The target is a cobalamin adenosyltransferase from Pseudomonadota.

Target sequence: MASAQTPPPPPPPPPNTAYGAPIGLAQAKKVMAAAEAEAVKNGWSMVIVVMDSADHVVMQEKLDNTQYSALAGAEDKARSALHFKRPTKDLEEVLARGGIGLRYLAFRDAMPVQGGLPLLVDGKIVGSIGVGGGTSVQDGQVAKAGSESLQQDASTLTR

Starting minibinder sequence: SDEEYRYRKLLFDRMKKIFRFVSEENGDRGDESFKTQKRIYDRLEARFEAVERRYRRSRRRRRRR

A model of the two together, with the target as the first chain:
């Protein structure tokens, strides 16, 4: 018998998205250019990192005047999104629930701060993008612009 | 216990690193992520301070033996 209050929602399904072949430099440049354009359009100083699915940094840009702490932060967000197969905003939300979610702090590679996203091509994770230096929302907006550049290419005639 | 102390210290040390980063990036902004991270930091700080006080009392009793 259900209680007078709704039962808690079921846990989210585990990530089942496969890793794909590592993103190459040409695609990483497209991601970087789109993210940079979004940051520049809004006047934001940021660090942008693109990693591949083999866990290597492919490209890093530091826009002028960005504080140096964002270098490690952006890379940490990119790595976290890659390793956990999800936006770092999702990790932040798990941490914010407290309780068992606090165990994410014990994971070496968890960076539970918005600004990291997996990069998807044909439904597979080929890399990740991480952005630091702005507010978490601004970082997420720039990361989203970068990640969406691959979706446009995936839908073009070259497929 | 020593294990509880080490675990709580690990969590707080990790949260300190994350919050230091967020403070440098978003410190004076009304961003919801900053507010969330600060709440977690403050709770973990308070818990660790309590755990640390109990741990120091336990060590003092052991030295008396």
């Amino acid at each position: 018998m259900a209680s007078a209050q709704t039962p808690p929602p079921p846990p989210p399904p585990p990530p089942n998205t496969a890793y794909g072949a590592p993103i190459g430099l040409a695609q990483a440049k497209k991601v970087m250019a789109a993210a940079e354009a979004e940051a520049v359009k809004n006047g934001w100083s940021m660090v942008i990192v693109v990693m591949d699915s083999a866990d290597h940094v492919v490209m890093q840009e530091k826009l002028d005047n960005t504080q140096y702490s964002a270098l490690a932060g952006a890379e940490d967000k990119a790595r976290s999104a890659l390793h956990f197969k999800r936006p770092t905003k999702d990790l932040e939300e798990v941490l914010a629930r407290g309780g068992i979610g606090l165990r994410y702090l014990a994971f070496r590679d968890a960076m539970p701060v918005q600004g990291g996203l997996p990069l998807l091509v044909d439904g597979k994770i080929v890399g990740s993008i991480g952005v630091g230096g702005g507010t978490s929302v601004q970082d997420g907006q720039v990361a989203k612009a970068g990640s969406e550049s691959l979706q446009q290419d995936a839908s073009t005639l070259t497929r | 216990s020593d294990e509880e102390y080490r675990y709580r210290k690990l969590l707080f040390d990790r949260m300190k690193k994350i919050f230091r980063f967020v403070s440098e990036e978003n410190g004076d902004r009304g961003d919801e992520s900053f507010k969330t991270q600060k709440r977690i930091y403050d709770r973990l700080e308070a818990r660790f301070e309590a755990v640390e006080r109990r741990y120091r009392r336990s060590r003092r009793r052991r030295r008396r033996r």

None of these binders has been made or tested, so all structures and binding effects are predictions.

## Position 60

What does Arg60Gly do near the end of the binder's second helix? It is predicted to be neutral. Neither residue keeps a steady contact with the target, which probably explains why the side chain is dispensable. The starting sequence remains the working design.

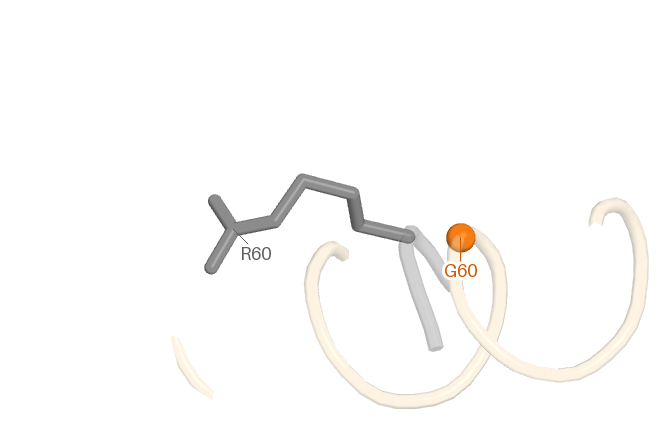
Arg60Gly is shown with the old side chain gray and the new orange, and no target residue (blue in these close-ups) near enough to draw. These views use one predicted model apiece and draw its polar contacts as dashes; the text follows the consensus of the predictions, so the two can differ.

## Positions 14 and 24

How does the first helix take Arg14Tyr with Glu24Leu? Predicted affinity decreases sharply, and the pair is dropped. Arg14 hydrogen-bonds to the target backbone at Leu105 and Phe107, while Glu24 bonds to target Ser69 and, through its backbone, Gln67. The variant cannot be placed reliably on the target. Losing polar side-chain contacts may be the cause, but neither mutation can be blamed alone.

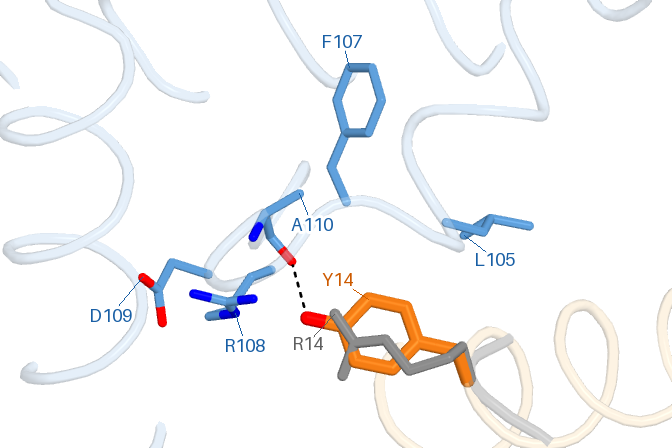
Arg14Tyr is shown with target Leu105, Phe107 and Arg108.

## Positions 29 and 40

What about Arg29Phe in the binder's loop, with Ile40Glu in the second helix? The combination is expected to hurt badly and is not kept. Arg29 only grazes target Thr135, whereas Ile40 rests against target Leu95 and Ala96. No dependable binding mode emerges for the variant. A charge on that nonpolar patch is a plausible cause, though the loop mutation could contribute.

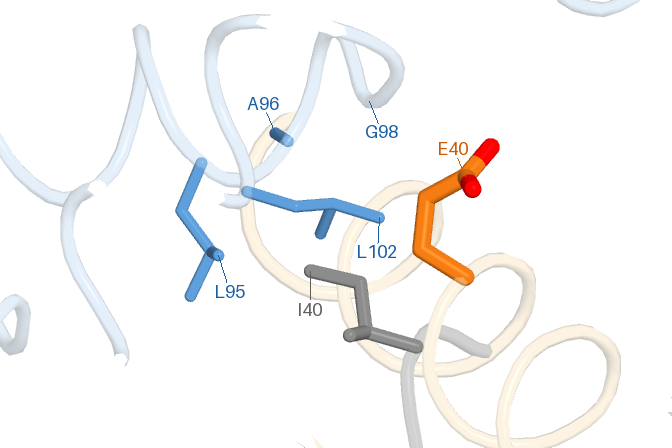
Ile40Glu appears beside target Leu95, Ala96 and Leu102.

## Position 31

What happens with Asp31Trp in the loop? It is predicted to be strongly deleterious, so aspartate stays. Asp31 lightly brushes target Thr135, Ser136 and Val137, and with tryptophan the binder's placement becomes uncertain. Such light contacts explain little, but the loop may lack room for a large ring.

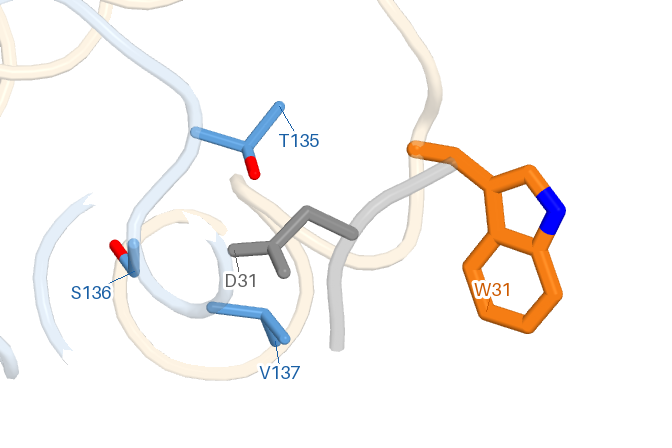
Asp31Trp is overlaid on the earlier design's pose, beside target Thr135, Ser136 and Val137.

## Positions 11 and 43

How do Leu11Val and Arg43Tyr, one in each helix, affect binding? Predicted affinity holds about level, and neither is adopted. Leu11 touches target Leu105 and Ala106, but the shorter valine reaches only Leu105. Tyr43 meets target Leu102, where arginine had no steady partner. Elsewhere, binder Tyr7 and Ile40 gain packing while Arg14 and Ser33 lose some hydrogen bonding, so the changes may cancel.

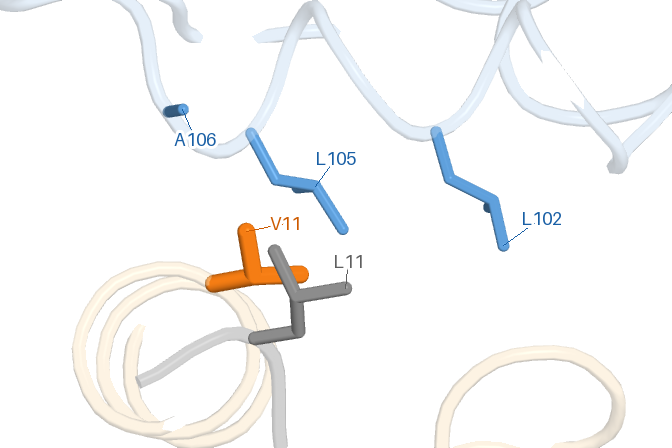
Leu11Val is drawn with target Leu102, Leu105 and Ala106.

## Positions 26 and 31

What comes of pairing Asn26Glu, at the end of the first helix, with Asp31Asn? The pair is predicted to be neutral, leaving the working design unchanged. Glu26 keeps asparagine's contacts with target Thr135 and the Ser136 backbone, and adds packing and hydrogen bonding to that serine. Asn31 loses aspartate's faint contact with the same stretch. Extra bonds may bring little here because polar groups must give up water to form them.

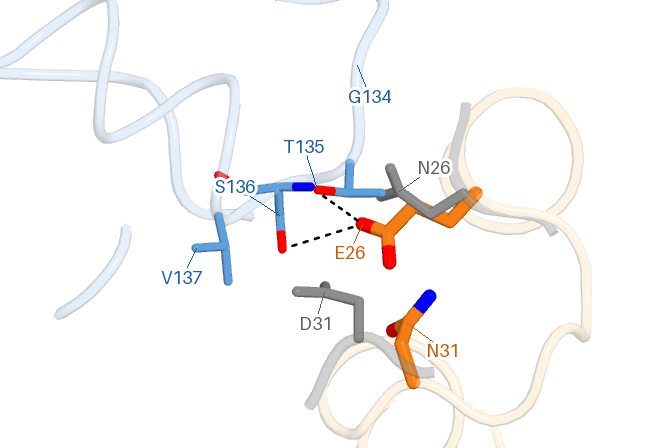
Asn26Glu and Asp31Asn are shown near target Thr135, Ser136 and Val137.

## Positions 21 and 36

What do Phe21Tyr in the first helix and Thr36Val in the second do together? Predicted affinity increases, and this variant becomes the working design. Tyr21 preserves the ring's packing against target Gly73, Lys77 and Met111 and adds a hydrogen bond to Lys77. Val36 sits on target Ala96 as threonine did, with a methyl in place of a hydroxyl, which may better suit a nonpolar neighbor. Binder Ile40 also reaches target Leu102. Either mutation, or both, could account for the gain.

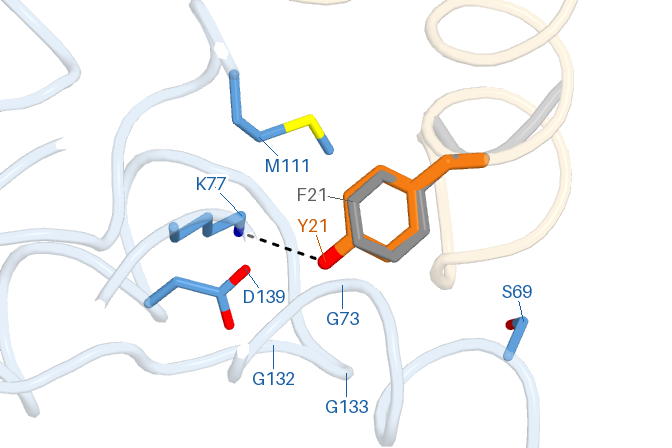
Phe21Tyr appears with target Gly73, Lys77 and Met111.

## Positions 25 and 44

How does the new working design respond to Glu25Leu and Leu44Lys? They are expected to hurt severely and are discarded. In the first helix, Glu25 hydrogen-bonds to the backbone of target Gly133. In the second, Leu44 skims target Leu102 and Leu105. The variant has no trustworthy bound structure. Leucine may fit poorly at 25, or lysine may be unwelcome beside those target leucines.

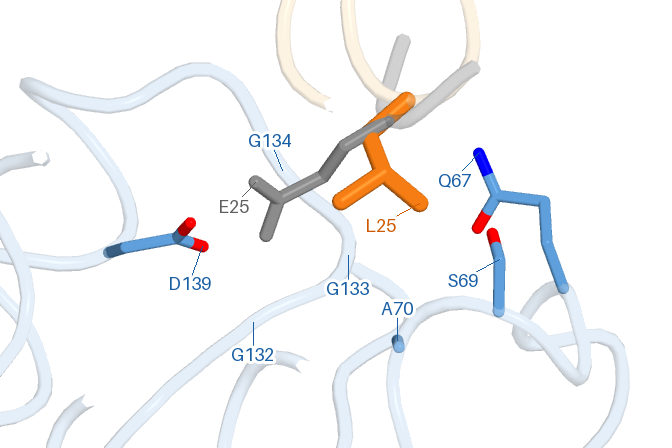
Glu25Leu is drawn among target Ser69, Ala70 and Gly133.

## Position 25

And Glu25Val by itself? This mutation is predicted to be beneficial and joins the working design. Valine gives up the hydrogen bond to target Gly133 and instead nestles against Ser69, Ala70 and Gly133, suggesting that these small residues favor a compact nonpolar partner. Binder Arg14 gains contact with target Arg108, and binder Asp31 with target Thr135. The gain comes despite Tyr21 losing its bond to target Lys77 and Ile40 its contact with target Leu102.

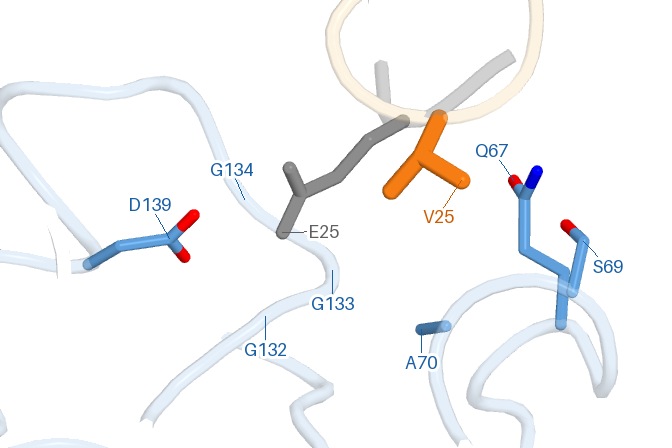
Glu25Val is shown with target Ser69, Ala70 and Gly133.

## Position 26

What does Asn26Asp do next door? Predicted affinity decreases steeply, so asparagine stays. Asn26 lies at the fringe of target Gly134, Thr135, Ser136 and Asp139, while aspartate brushes only Thr135. Binder Asp31 loses its hydrogen bonds to target Ser136, and Val25 trades target Gly133 for Gln67. Repulsion from target Asp139 may unsettle the region. Charge alone is an incomplete explanation, however, since the longer glutamate was tolerated earlier alongside Asp31Asn.

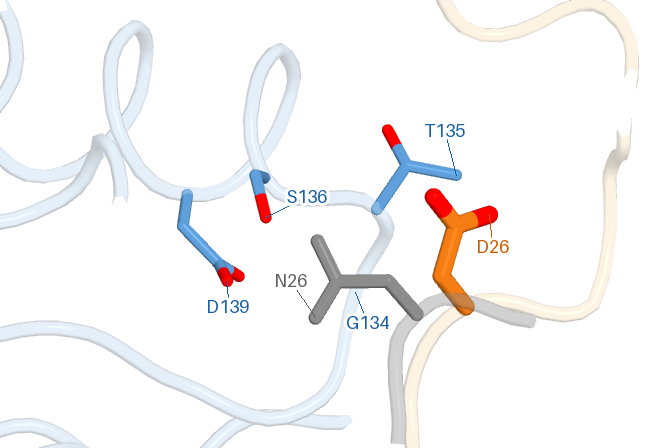
Asn26Asp appears beside target Gly134, Thr135, Ser136 and Asp139.

## Positions 24 and 26

What if Glu24Ala accompanies Asn26Asp? The pair is predicted to be deleterious and is set aside. Glu24 leans on target Ser69, which alanine hardly reaches, while Asp26 now settles against target Thr135. Binder Tyr21 gains contacts, but Val25 loses target Ser69 and Ala70, and Asp31 loses its bond to the target Ser136 backbone. These indirect losses may outweigh the gains.

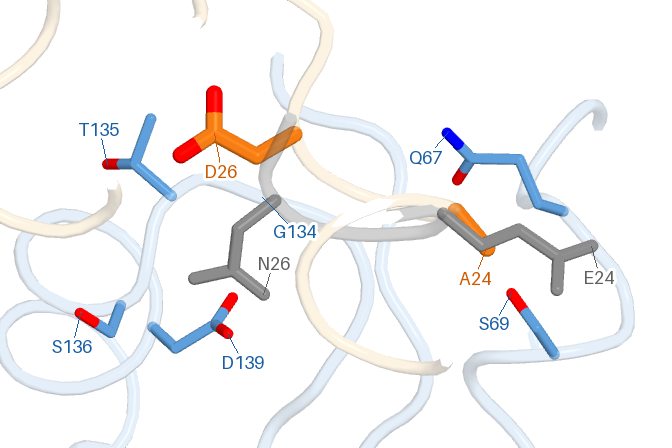
Glu24Ala and Asn26Asp are drawn with target Gln67, Ser69, Thr135 and Ser136.

## Position 27

How does the loop take Gly27Lys? It is expected to hurt substantially, and glycine is retained. Neither residue has a steady target partner, yet binder Asp31 loses its packing on target Thr135 and its hydrogen bonds to Ser136, even as binder Tyr21 and Asn26 gain contacts. Glycine allows backbone angles that other residues resist, so it may shape the turn that positions Asp31.

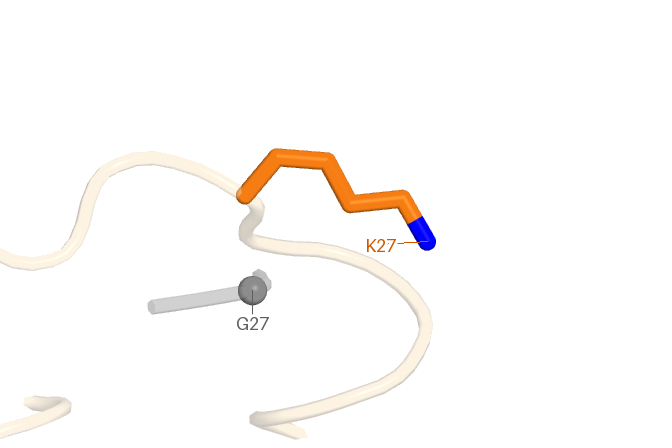
Gly27Lys is shown with no target residue close enough to draw.

## Position 24

What is the effect of shortening a side chain with Glu24Asp? Predicted affinity decreases, and glutamate stays. Aspartate keeps the charge but only grazes target Gln67 and Ser69, whereas glutamate packs against Ser69. Binder Val25 also loses target Ala70, although Ile40 regains target Leu102. Reach seems to matter here.

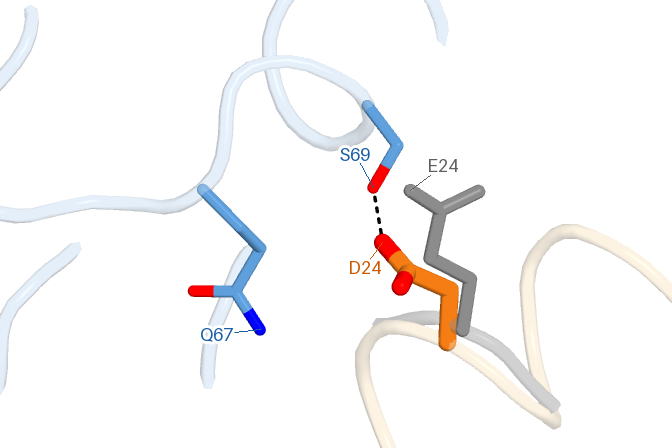
Glu24Asp appears with target Gln67 and Ser69.

## Position 25 again

What does Val25His bring to the first helix? It is predicted to be strongly deleterious, so valine remains. Histidine hydrogen-bonds to target Gln67 and Ser69 and still touches Ala70, but loses valine's contact with Gly133. Binder Tyr21 and Asn26 gain bonds, while Asp31 and Ser33 lose some of theirs to target Ser136. The larger ring may displace the nearby loop, at a cost the new bonds cannot repay.

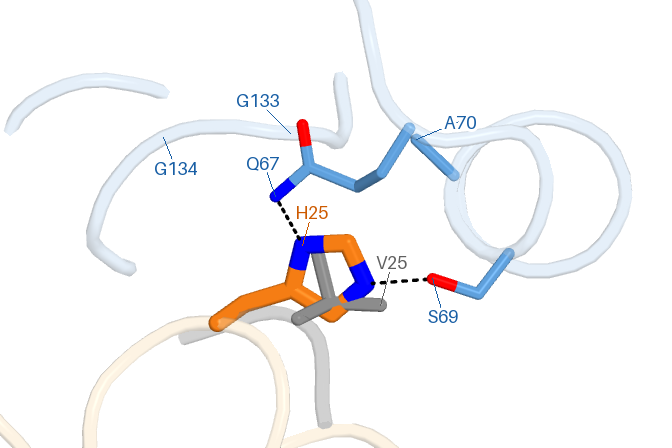
Val25His is drawn with target Gln67, Ser69, Ala70 and Gly133.

## Positions 31 and 33

What follows from Asp31Tyr in the loop and Ser33Ala early in the second helix? A large decrease in predicted affinity rules the pair out. Asp31 and Ser33 both hydrogen-bond to target Ser136, and Ser33 also bonds to target Glu92. Tyr31 instead lies against target Val137, and Ala33 scarcely meets Glu92. Binder Gln37 and Arg39 lose bonds too. Dismantling this polar network probably outweighs the gains, which include a salt bridge from binder Lys17 to target Asp76, though each mutation's share is unknown.

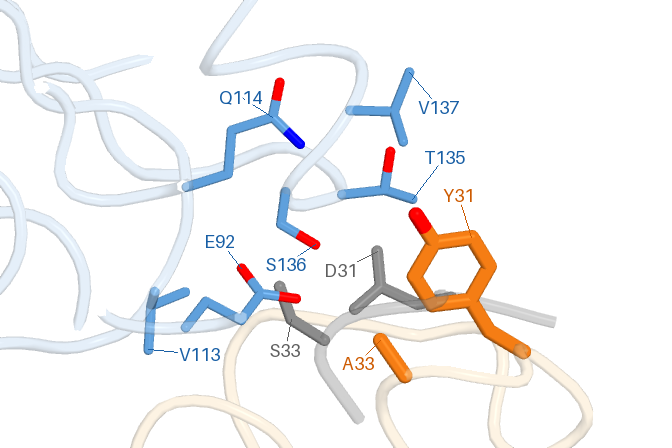
Asp31Tyr and Ser33Ala are shown with target Glu92, Thr135, Ser136 and Val137.

## Position 43

How does Arg43Gln fare in the second helix? It is predicted to be neutral and is not carried forward. Arginine just brushes target Gly98, and glutamine has no lasting contact, so there seems little to lose. Binder Ile40 picks up target Leu102 without an evident benefit.

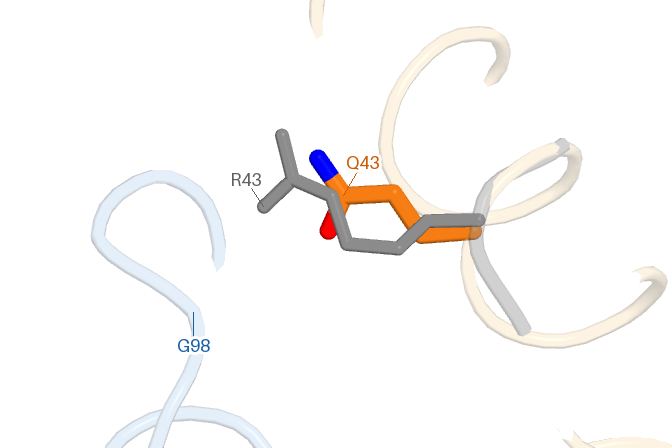
Arg43Gln appears near target Gly98.

## What the predictions favor

The best design carries Phe21Tyr, Glu25Val and Thr36Val. Its predicted binding is far better than that of the starting design, and its interface is modelled with confidence.

Final sequence: SDEEYRYRKLLFDRMKKIFRYVSEVNGDRGDESFKVQKRIYDRLEARFEAVERRYRRSRRRRRRR

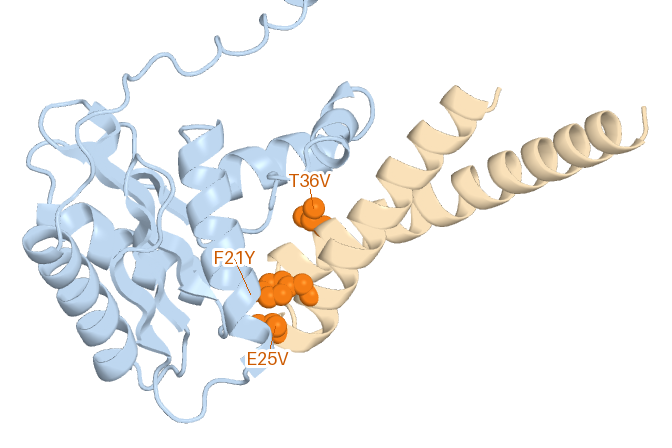
The final complex has the target in pale blue, the binder in pale orange, and side chains that differ from the start as orange spheres.

Along the binder's first helix, the predictions favor an aromatic ring at 21 against target Gly73, Lys77 and Met111, glutamate's reach at 24, and a compact valine at 25. Arg14 bonds to the target backbone, while Leu10, Leu11, Met15, Ile18 and Val22 cover target Leu105, Ala106, Pro112 and Val113. On the second helix, nonpolar Val36 and Ile40 cover the patch at target Leu95 and Ala96, with Gln37 and Arg39 adding hydrogen bonds. Most of these positions are not varied alone, so their individual weight is uncertain.

Around the binder's loop, the predictions favor Asn26, Gly27 and small polar residues at 31 and 33 that bond to target Ser136. They argue against bulk at 25 or 31, aspartate at 26, shorter side chains at 24 and, less certainly, charges at 40 or 44. Positions 43 and 60 appear tolerant. New contacts are not expected to help when they come at the expense of the bonds from binder Asp31 and Ser33 to target Ser136.